# Case Study: A Nanobody Against a MATH Domain-Containing Protein

The target is a MATH domain-containing protein from Panicoideae, shown here as a sequence that may be one domain of it.

Target sequence: MSSGPAPTSLLPFGRLAPGVLSGSATRARQATGTHLHRIDGYSLVDGAVATGTAVRSSRFLVGGHQWELLYYPNGVNYLHRGFVSVDLALAGCGEPTATATASYRVTILDYAGNPVHSRIVGPRAFDRRASTWTGVEELVATEELAKTAPFLIKDDRLNVRCDVAVLVVETKTRNKWFMQLDRAINGFR

Starting nanobody, numbered sequentially from its first residue: QVQLQESGGGLVQAGGSLRLSCAVSGSGFYILETGWYRQAPGKQREFVASIDDDGSTDYRDSVKGRFTISRDNAKNTVYLQMNSLKPEDTAVYYCNALVSVNGNPNLVRRYWGQGTQVTVSS

This is the structural model for those sequences.
């Protein structure tokens, strides 16, 4: 066996030639974000916004995706009339990524910032193209919200918080870590 | 009230073309986004195509290059041009619109049409 010439692809071993070694590392993590959505003029919205109509938030970025909240003061549909409904939706028609895996918590805050009505959703698949509902149909009864309004509403403002956790999978070249592994595997030659 | 009316469905031979229309009628609305969905018997409703108010479009991968969504703002009508039709495109096609209420872009509501049948024979 010659050790002088460069190794070739004809070697039957499971070992590559020195000097051609590559590596990568994949990391799975959650990217998190919080969005605060304030509704000024709550009493007008509560009184005038029909069942099936939502007040939407601005778009916000979490995990490389744009999101928006949809607040339904009188329910997402007729079956949920008498309840506040809330949905978290992927936004951005024409965006390259139409799907995400995420969980979220939607919370109505009092005017001091304390959580009062809260619901957790997921983890689940979000698909901007799907017609499936991803939201909370019955976050709080409108009657209950009205009864607790003196603790929640100041200056006719309702505060809604959304905490989002998005699964992010990234693959990167790991030069330093890879070189340590290379020494462990190949340093005894 | 806002109403959506689909038209243009029918029976067509494989390889043929159809143009679906979705007319949005009513008062006090502005269309933010429209789209087409389809449902074959025993299957879940699936996305086909969408167009928003700035003209950005999106398509299901299986129809890309064969179907084109377009909009006529003067008529509040959205079209789906379907070319090179295949038997697997057979479904009821539903128009969907996201609209703003009373000119308030942050007050939104989604409407669905009644559907129009598309049948592609082999």
């Amino acid at each position: 066996m010659s050790s002088g010439p460069a190794p070739t692809s004809l070697l039957p071993f499971g070992r590559l030639a020195p000097g051609v070694l590559s590596g990568s590392a994949t990391r799975a993590r959650q990217a998190t974000g919080t969005h605060l959505h304030r509704i000024d003029g709550y009493s007008l919205v509560d009184g005038a916004v029909a069942t099936g109509t939502a007040v939407r938030s601005s778009r916000f970025l979490v995990g490389g995706h744009q999101w928006e909240l949809l607040y339904y003061p009188n329910g997402v549909n007729y079956l949920h009339r008498g309840f506040v409904s809330v949905d978290l939706a992927l936004a951005g028609c024409g965006e390259p990524t139409a799907t995400a895996t995420a969980s979220y918590r939607v919370t109505i805050l009092d005017y001091a910032g304390n959580p009062v009505h809260s619901r957790i959703v997921g983890p689940r698949a979000f698909d901007r193209r799907a017609s499936t509902w991803t939201g909370v149909e019955e976050l709080v009864a409108t009657e209950e919200l009205a009864k607790t309004a003196p603790f929640l509403i100041k200056d006719d403002r309702l505060n809604v918080r959304c905490d989002v956790a998005v699964l992010v999978v990234e693959t990167k070249t790991r030069n330093k870590w890879f070189m340590q592994l290379d020494r462990a595997i190949n340093g005894f030659r | 009230q806002v109403q959506l009316q689909e038209s243009g469905g029918g029976l067509v031979q494989a390889g043929g073309s159809l143009r679906l229309s979705c007319a949005v009628s009513g008062s006090g609305f502005y269309i933010l986004e429209t789209g087409w969905y389809r449902q074959a018997p025993g299957k879940q409703r699936e996305f086909v195509a969408s167009i928003d108010d700035d003209g950005s479009t999106d398509y299901r991968d299986s129809v890309k290059g064969r179907f084109t969504i377009s909009r006529d703002n003067a008529k509040n009508t959205v079209y789906l041009q379907m070319n090179s039709l295949k038997p697997e495109d057979t479904a009821v096609y539903y128009c969907n619109a996201l609209v703003s209420v009373n000119g308030n872009p942050n007050l939104v509501r989604r409407y669905w049409g009644q559907g129009t049948q598309v049948t592609v024979s082999s």

No measured affinity supports anything said here about binding: structures and outcomes alike are computed, and whether any of these designs really binds is unknown.

## 1. R109E

The parent sequence, meaning the best design so far, is here the starting nanobody. Its R109, in CDR3, reaches the target with its side chain, hydrogen-bonding to the backbone of T51 and packing against G52 and T53. The mutation R109E replaces this long, positive side chain with a shorter, negative one. It is predicted to impair binding, and the parent sequence stays as it was. The model offers no reliable placement for E109, so its new contacts cannot be read. A likely reason is that glutamate cannot reproduce arginine's reach and hydrogen bonding.

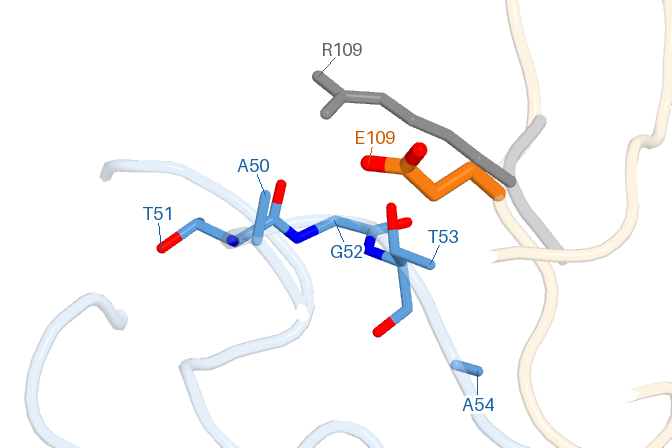
R109E laid onto the earlier design's pose, near target residues A50, T51, G52, T53 and A54, with the old side chain in gray, the new one in orange and the target in blue. Only one of the repeated predictions is pictured each time, with dashes for its possible hydrogen bonds; the text goes by what most predictions agree on, which may be fewer bonds.

## 2. D58Y

D58 lies in CDR2, where its negative side chain forms a salt bridge with the target's R128. D58Y puts a large aromatic residue in its place. The mutation is predicted to be harmful, and D58 is kept. No dependable pose emerges for Y58. The probable cause is the loss of the negative charge facing R128, which tyrosine's ring and hydroxyl do not replace.

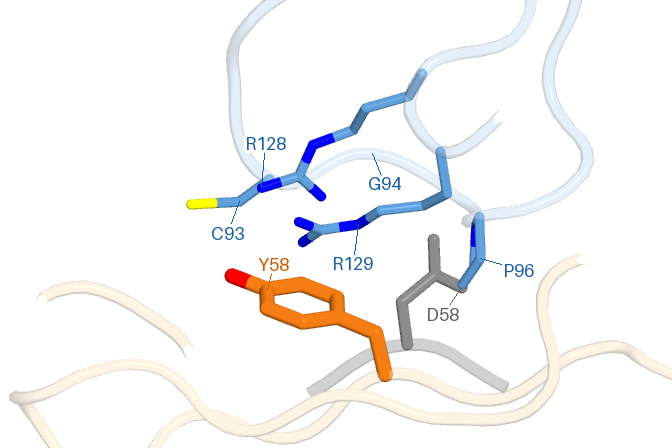
D58Y beside target residues C93, G94, P96, R128 and R129.

## 3. V108T

V108 sits in CDR3. Its backbone pairs with the backbone of the target's A54, while its side chain packs against A54 and R56. V108T keeps a similar size but introduces a hydroxyl group. This design is predicted to bind less well than the parent sequence, which therefore remains unchanged. The contacts of T108 cannot be assigned with confidence. Perhaps the added polarity suits this packed position poorly.

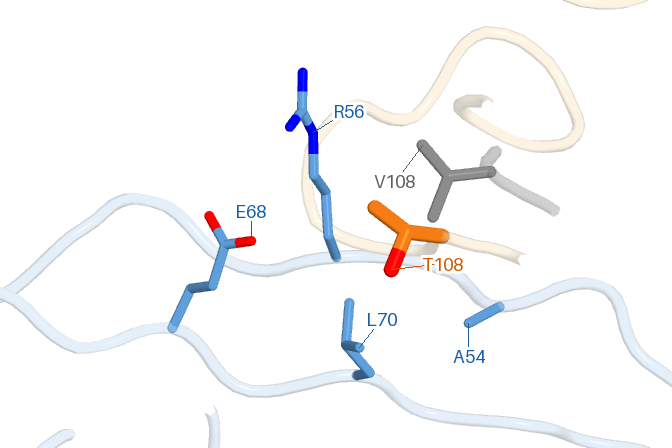
V108T laid onto the earlier design's pose, near target residues A54, R56, E68 and L70.

## 4. V108L

The same CDR3 valine, with its backbone pairing to A54 and its packing on A54 and R56, now becomes leucine. V108L stays nonpolar but adds bulk. Binding is again predicted to be impaired, and valine is retained. The modelled complex is too uncertain to show where L108 goes. Since leucine is just as greasy, the extra size is the likelier problem here.

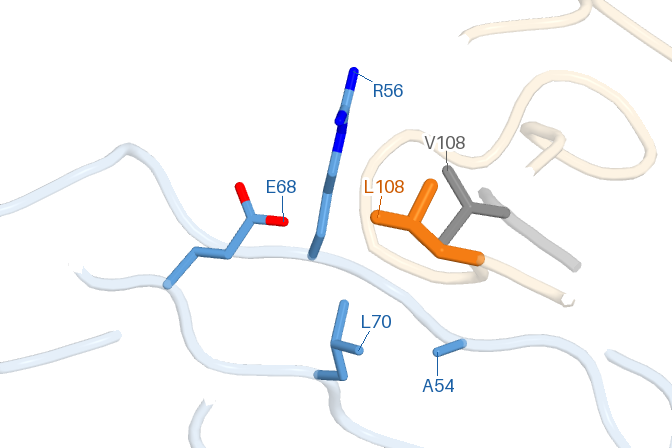
V108L laid onto the earlier design's pose, near target residues A54, R56, E68 and L70.

## 5. D58S

D58S returns to the CDR2 aspartate that forms a salt bridge with the target's R128. Serine is small and polar, but it carries no charge. The mutation is predicted to be harmful, so the parent sequence keeps D58. The model does not settle on a trustworthy position for S58. As with tyrosine, the missing negative charge is a plausible explanation; polarity alone does not seem to be enough.

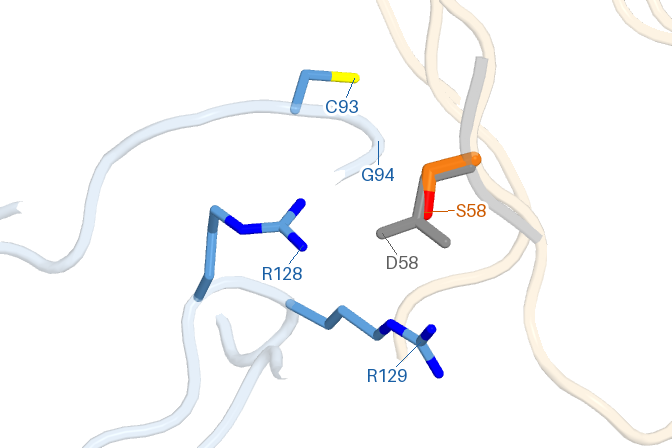
D58S laid onto the earlier design's pose, near target residues C93, G94, R128 and R129.

## 6. L98R

L98, in CDR3, makes no steady contact with the target. L98R exchanges its nonpolar side chain for a long, positive one. The mutation is predicted to improve binding greatly, and R98 becomes part of the parent sequence. In the model, R98 forms a salt bridge with the target's E68, although it also lies close to the like-charged R56. Elsewhere, R109 gains a hydrogen bond to T53. The new attraction to E68 probably outweighs the repulsion from R56.

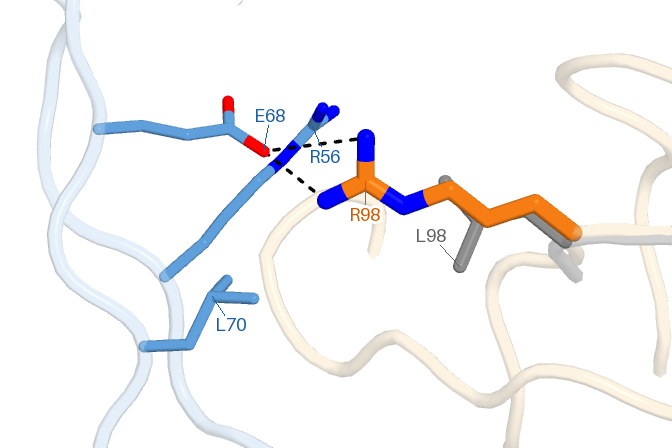
L98R beside target residues R56, E68 and L70.

## 7. P105E

In CDR3, P105 contributes a backbone hydrogen bond to the target's R56. P105E replaces the proline with a flexible, negatively charged residue. The mutation is predicted to be harmless, with binding about the same, and it is not carried forward. E105 makes the same backbone hydrogen bond to R56. That may be why the change matters so little: the recorded contact does not depend on the side chain, and the added charge finds no salt bridge.

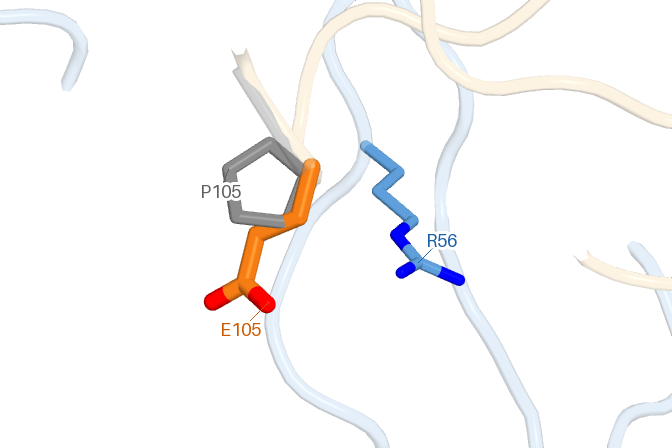
P105E beside target residue R56.

## 8. L32G

L32, in CDR1, only grazes the target's R56. L32G removes its side chain altogether. This mutation is predicted to be helpful, and G32 joins R98 in the parent sequence. G32 itself has no lasting contact with the target. Elsewhere, D52 gains a salt bridge with R59, while P105 loses its backbone hydrogen bond to R56 and R109 its hydrogen bond to T53. The new salt bridge may account for the gain, though how losing L32 brings it about is not clear.

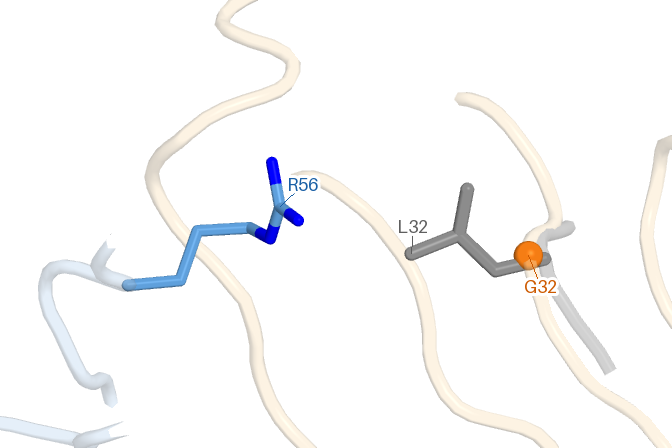
L32G beside target residue R56.

## 9. V108H

V108 still pairs through its backbone with A54 and packs on A54 and R56. V108H brings in a larger, polar aromatic ring. Binding is predicted to be severely impaired, and valine stays. No convincing pose is available for H108. Histidine differs from valine in both size and polarity, the two properties that threonine and leucine changed separately, so a poor fit at this packed position is a reasonable inference.

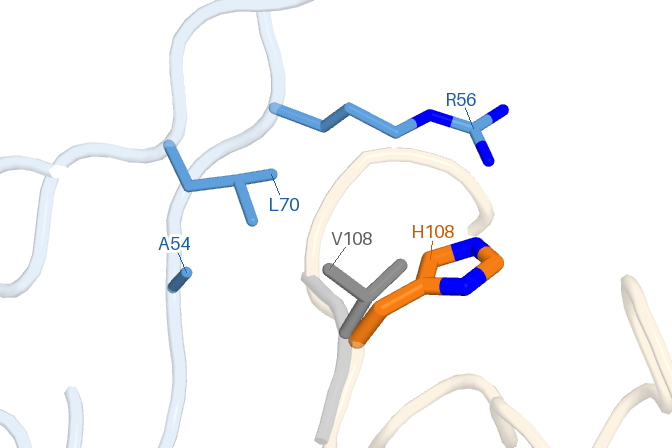
V108H beside target residues A54, R56 and L70.

## 10. D58L

In the current parent sequence, D58 forms salt bridges with both R128 and R129 of the target. D58L substitutes a nonpolar side chain of moderate size. The mutation is predicted to be very harmful, and D58 is kept. L58 does pack against E95, A98, R128 and R129, Y37 packs on S131, and D61 forms a salt bridge with R129. However, Y37 and Y59 lose their hydrogen bonds to R129, and D52 loses its salt bridge with R59. Packing apparently cannot make up for the lost charge pairing.

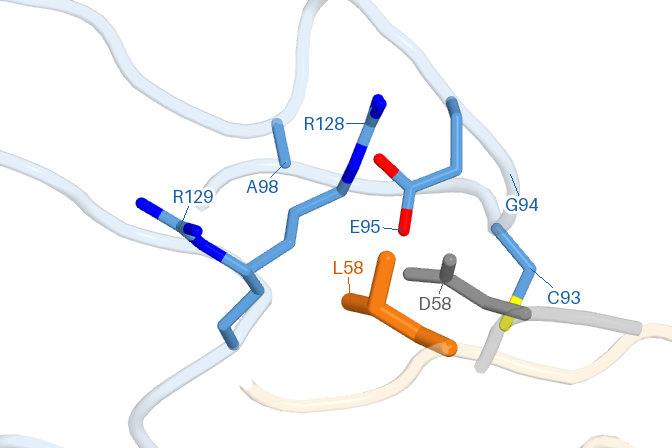
D58L beside target residues C93, G94, E95, A98, R128 and R129.

## 11. N106E

N106, in CDR3, pairs with the target's R56 backbone to backbone and makes a further hydrogen bond to it. N106E adds a negative charge opposite that arginine. Binding is predicted to be essentially unchanged, and N106 remains. E106 keeps the backbone pairing and forms a salt bridge with R56, while Y37 packs on S131. Glutamate may simply exchange one favorable polar contact for another.

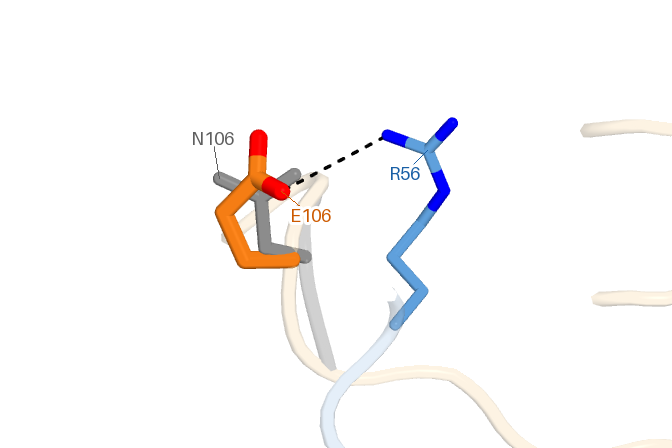
N106E beside target residue R56.

## 12. R98E

R98 forms a salt bridge with the target's E68 and lies near the like-charged R56. R98E reverses the charge. This is predicted to impair binding, so arginine stays. E98 now bridges to R56 but sits close to the like-charged E68, and P105 regains its backbone hydrogen bond to R56. The contacts largely mirror those of arginine, so they do not by themselves explain why glutamate fares worse.

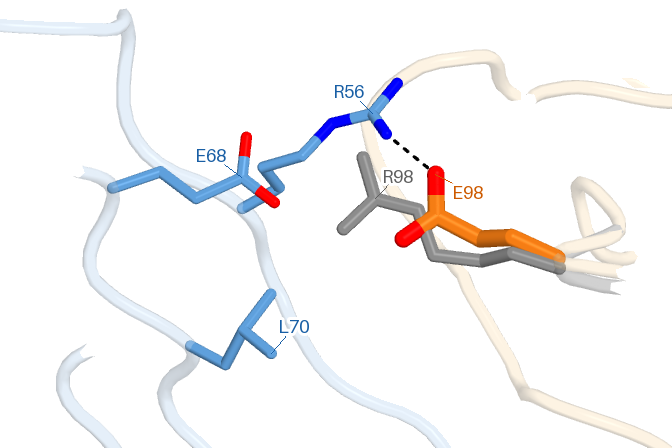
R98E beside target residues R56, E68 and L70.

## 13. D58K

D58K turns the aspartate that bridges R128 and R129 into a positively charged lysine. The mutation is predicted to be very harmful, and the parent sequence is unchanged. K58 has no position that can be read with confidence. Repulsion is the natural inference, since a positive side chain would replace a negative one facing two arginines.

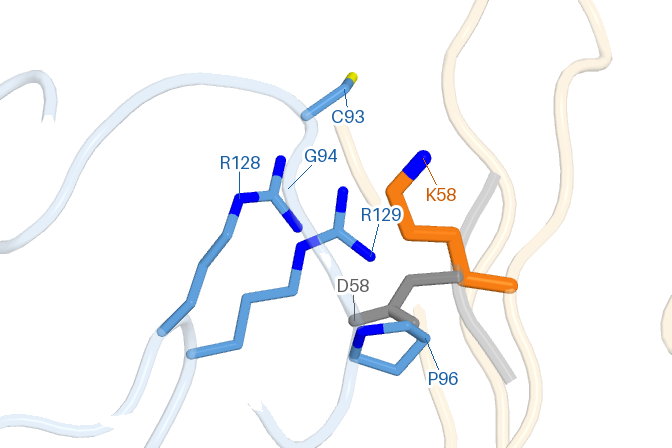
D58K beside target residues C93, G94, P96, R128 and R129.

## 14. T57H

T57, in CDR2, lightly brushes the target's C93 and G94. T57H introduces a larger, aromatic side chain. The mutation is predicted to make no real difference, and T57 is retained. H57 touches the same two residues just as lightly. Nearby, D58 loses its salt bridge with R129, while N106 packs on R56. A position with so little contact probably has little influence on binding.

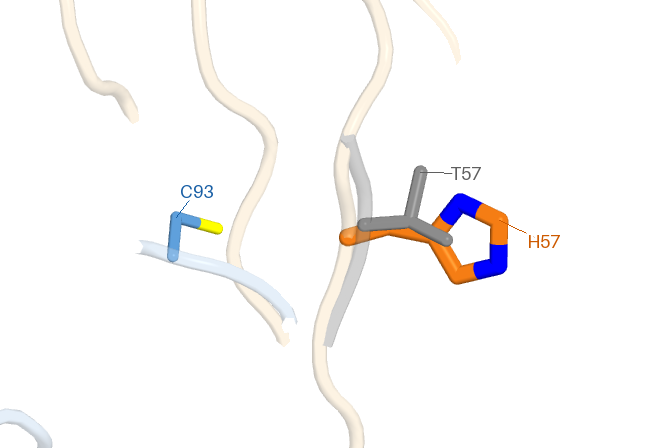
T57H beside target residue C93.

## 15. D52Q

D52, in CDR2, forms a salt bridge with the target's R59 and packs on C93. D52Q keeps a polar side chain but removes its charge. It is predicted to be harmful, and D52 stays. Q52 still packs on C93 but no longer bridges to R59; Y37 packs on R129 and N106 on R56. Losing the charge attraction to R59 is the likely cost, which the added packing does not offset.

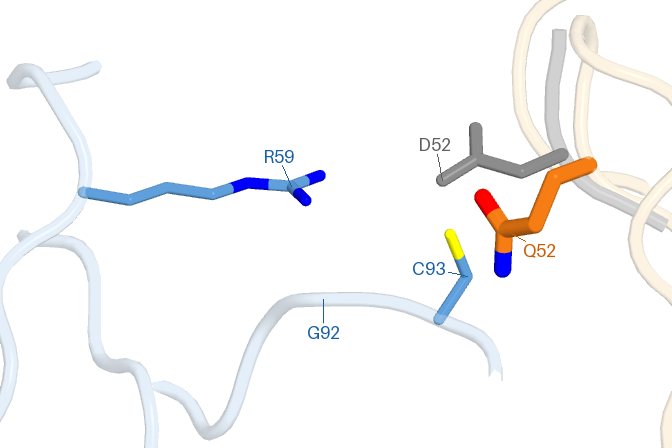
D52Q beside target residues R59, G92 and C93.

## 16. Y59P

Y59, in CDR2, makes a hydrogen bond to the target's R129 through its backbone. Y59P replaces the aromatic residue with a compact, rigid one. The mutation is predicted to improve binding, and P59 enters the parent sequence. P59 merely skims R129, and the hydrogen bond is gone. Elsewhere, D53 forms a salt bridge with R56, and N106 packs on R56. The new charge pair may explain the benefit, but its link to proline is uncertain.

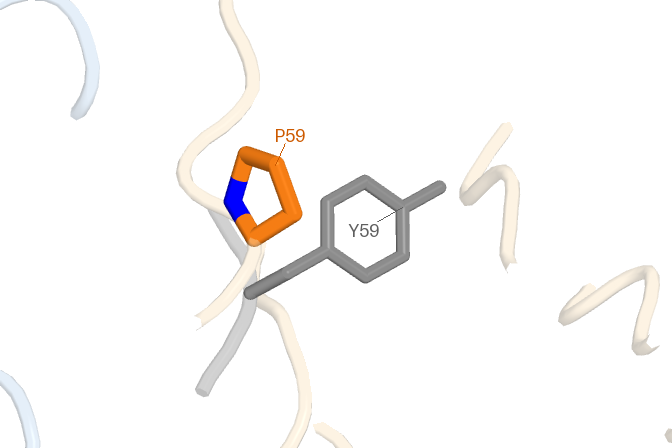
Y59P in close-up, with no target residue near enough to be drawn.

## The final design

The best design carries L32G, Y59P and L98R, and is predicted to bind far better than the starting nanobody.

Final sequence: QVQLQESGGGLVQAGGSLRLSCAVSGSGFYIGETGWYRQAPGKQREFVASIDDDGSTDPRDSVKGRFTISRDNAKNTVYLQMNSLKPEDTAVYYCNARVSVNGNPNLVRRYWGQGTQVTVSS

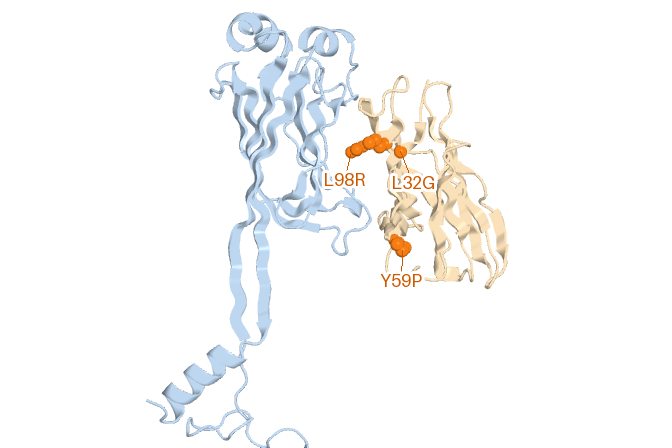
The whole final complex, with the target in pale blue, the binder in pale orange and the side chains that differ from the start as orange spheres.

## What this target wants from a binder

The predictions favor negative charge where the target presents arginines. D58 faces R128 and R129, and tyrosine, serine, leucine and lysine all fare worse there; glutamate is untested. D52 faces R59, where neutral glutamine is also worse. D53 may add a bridge to R56.

Position 98 favors arginine, which can reach E68. Leucine and glutamate are both predicted to be weaker, although glutamate's contacts leave the reason open. At position 108, valine is favored over threonine, leucine and histidine, which suggests a site sensitive to both size and polarity. R109 is best kept over glutamate, the only alternative tried.

Positions 57, 105 and 106 tolerate the single changes tested. Glycine at 32 and proline at 59 are favored, but their benefit seems to come through contacts elsewhere, so it is less certain to transfer to another binder. Above all, the predictions advise against removing the negative charge at 52 or 58, and against altering V108.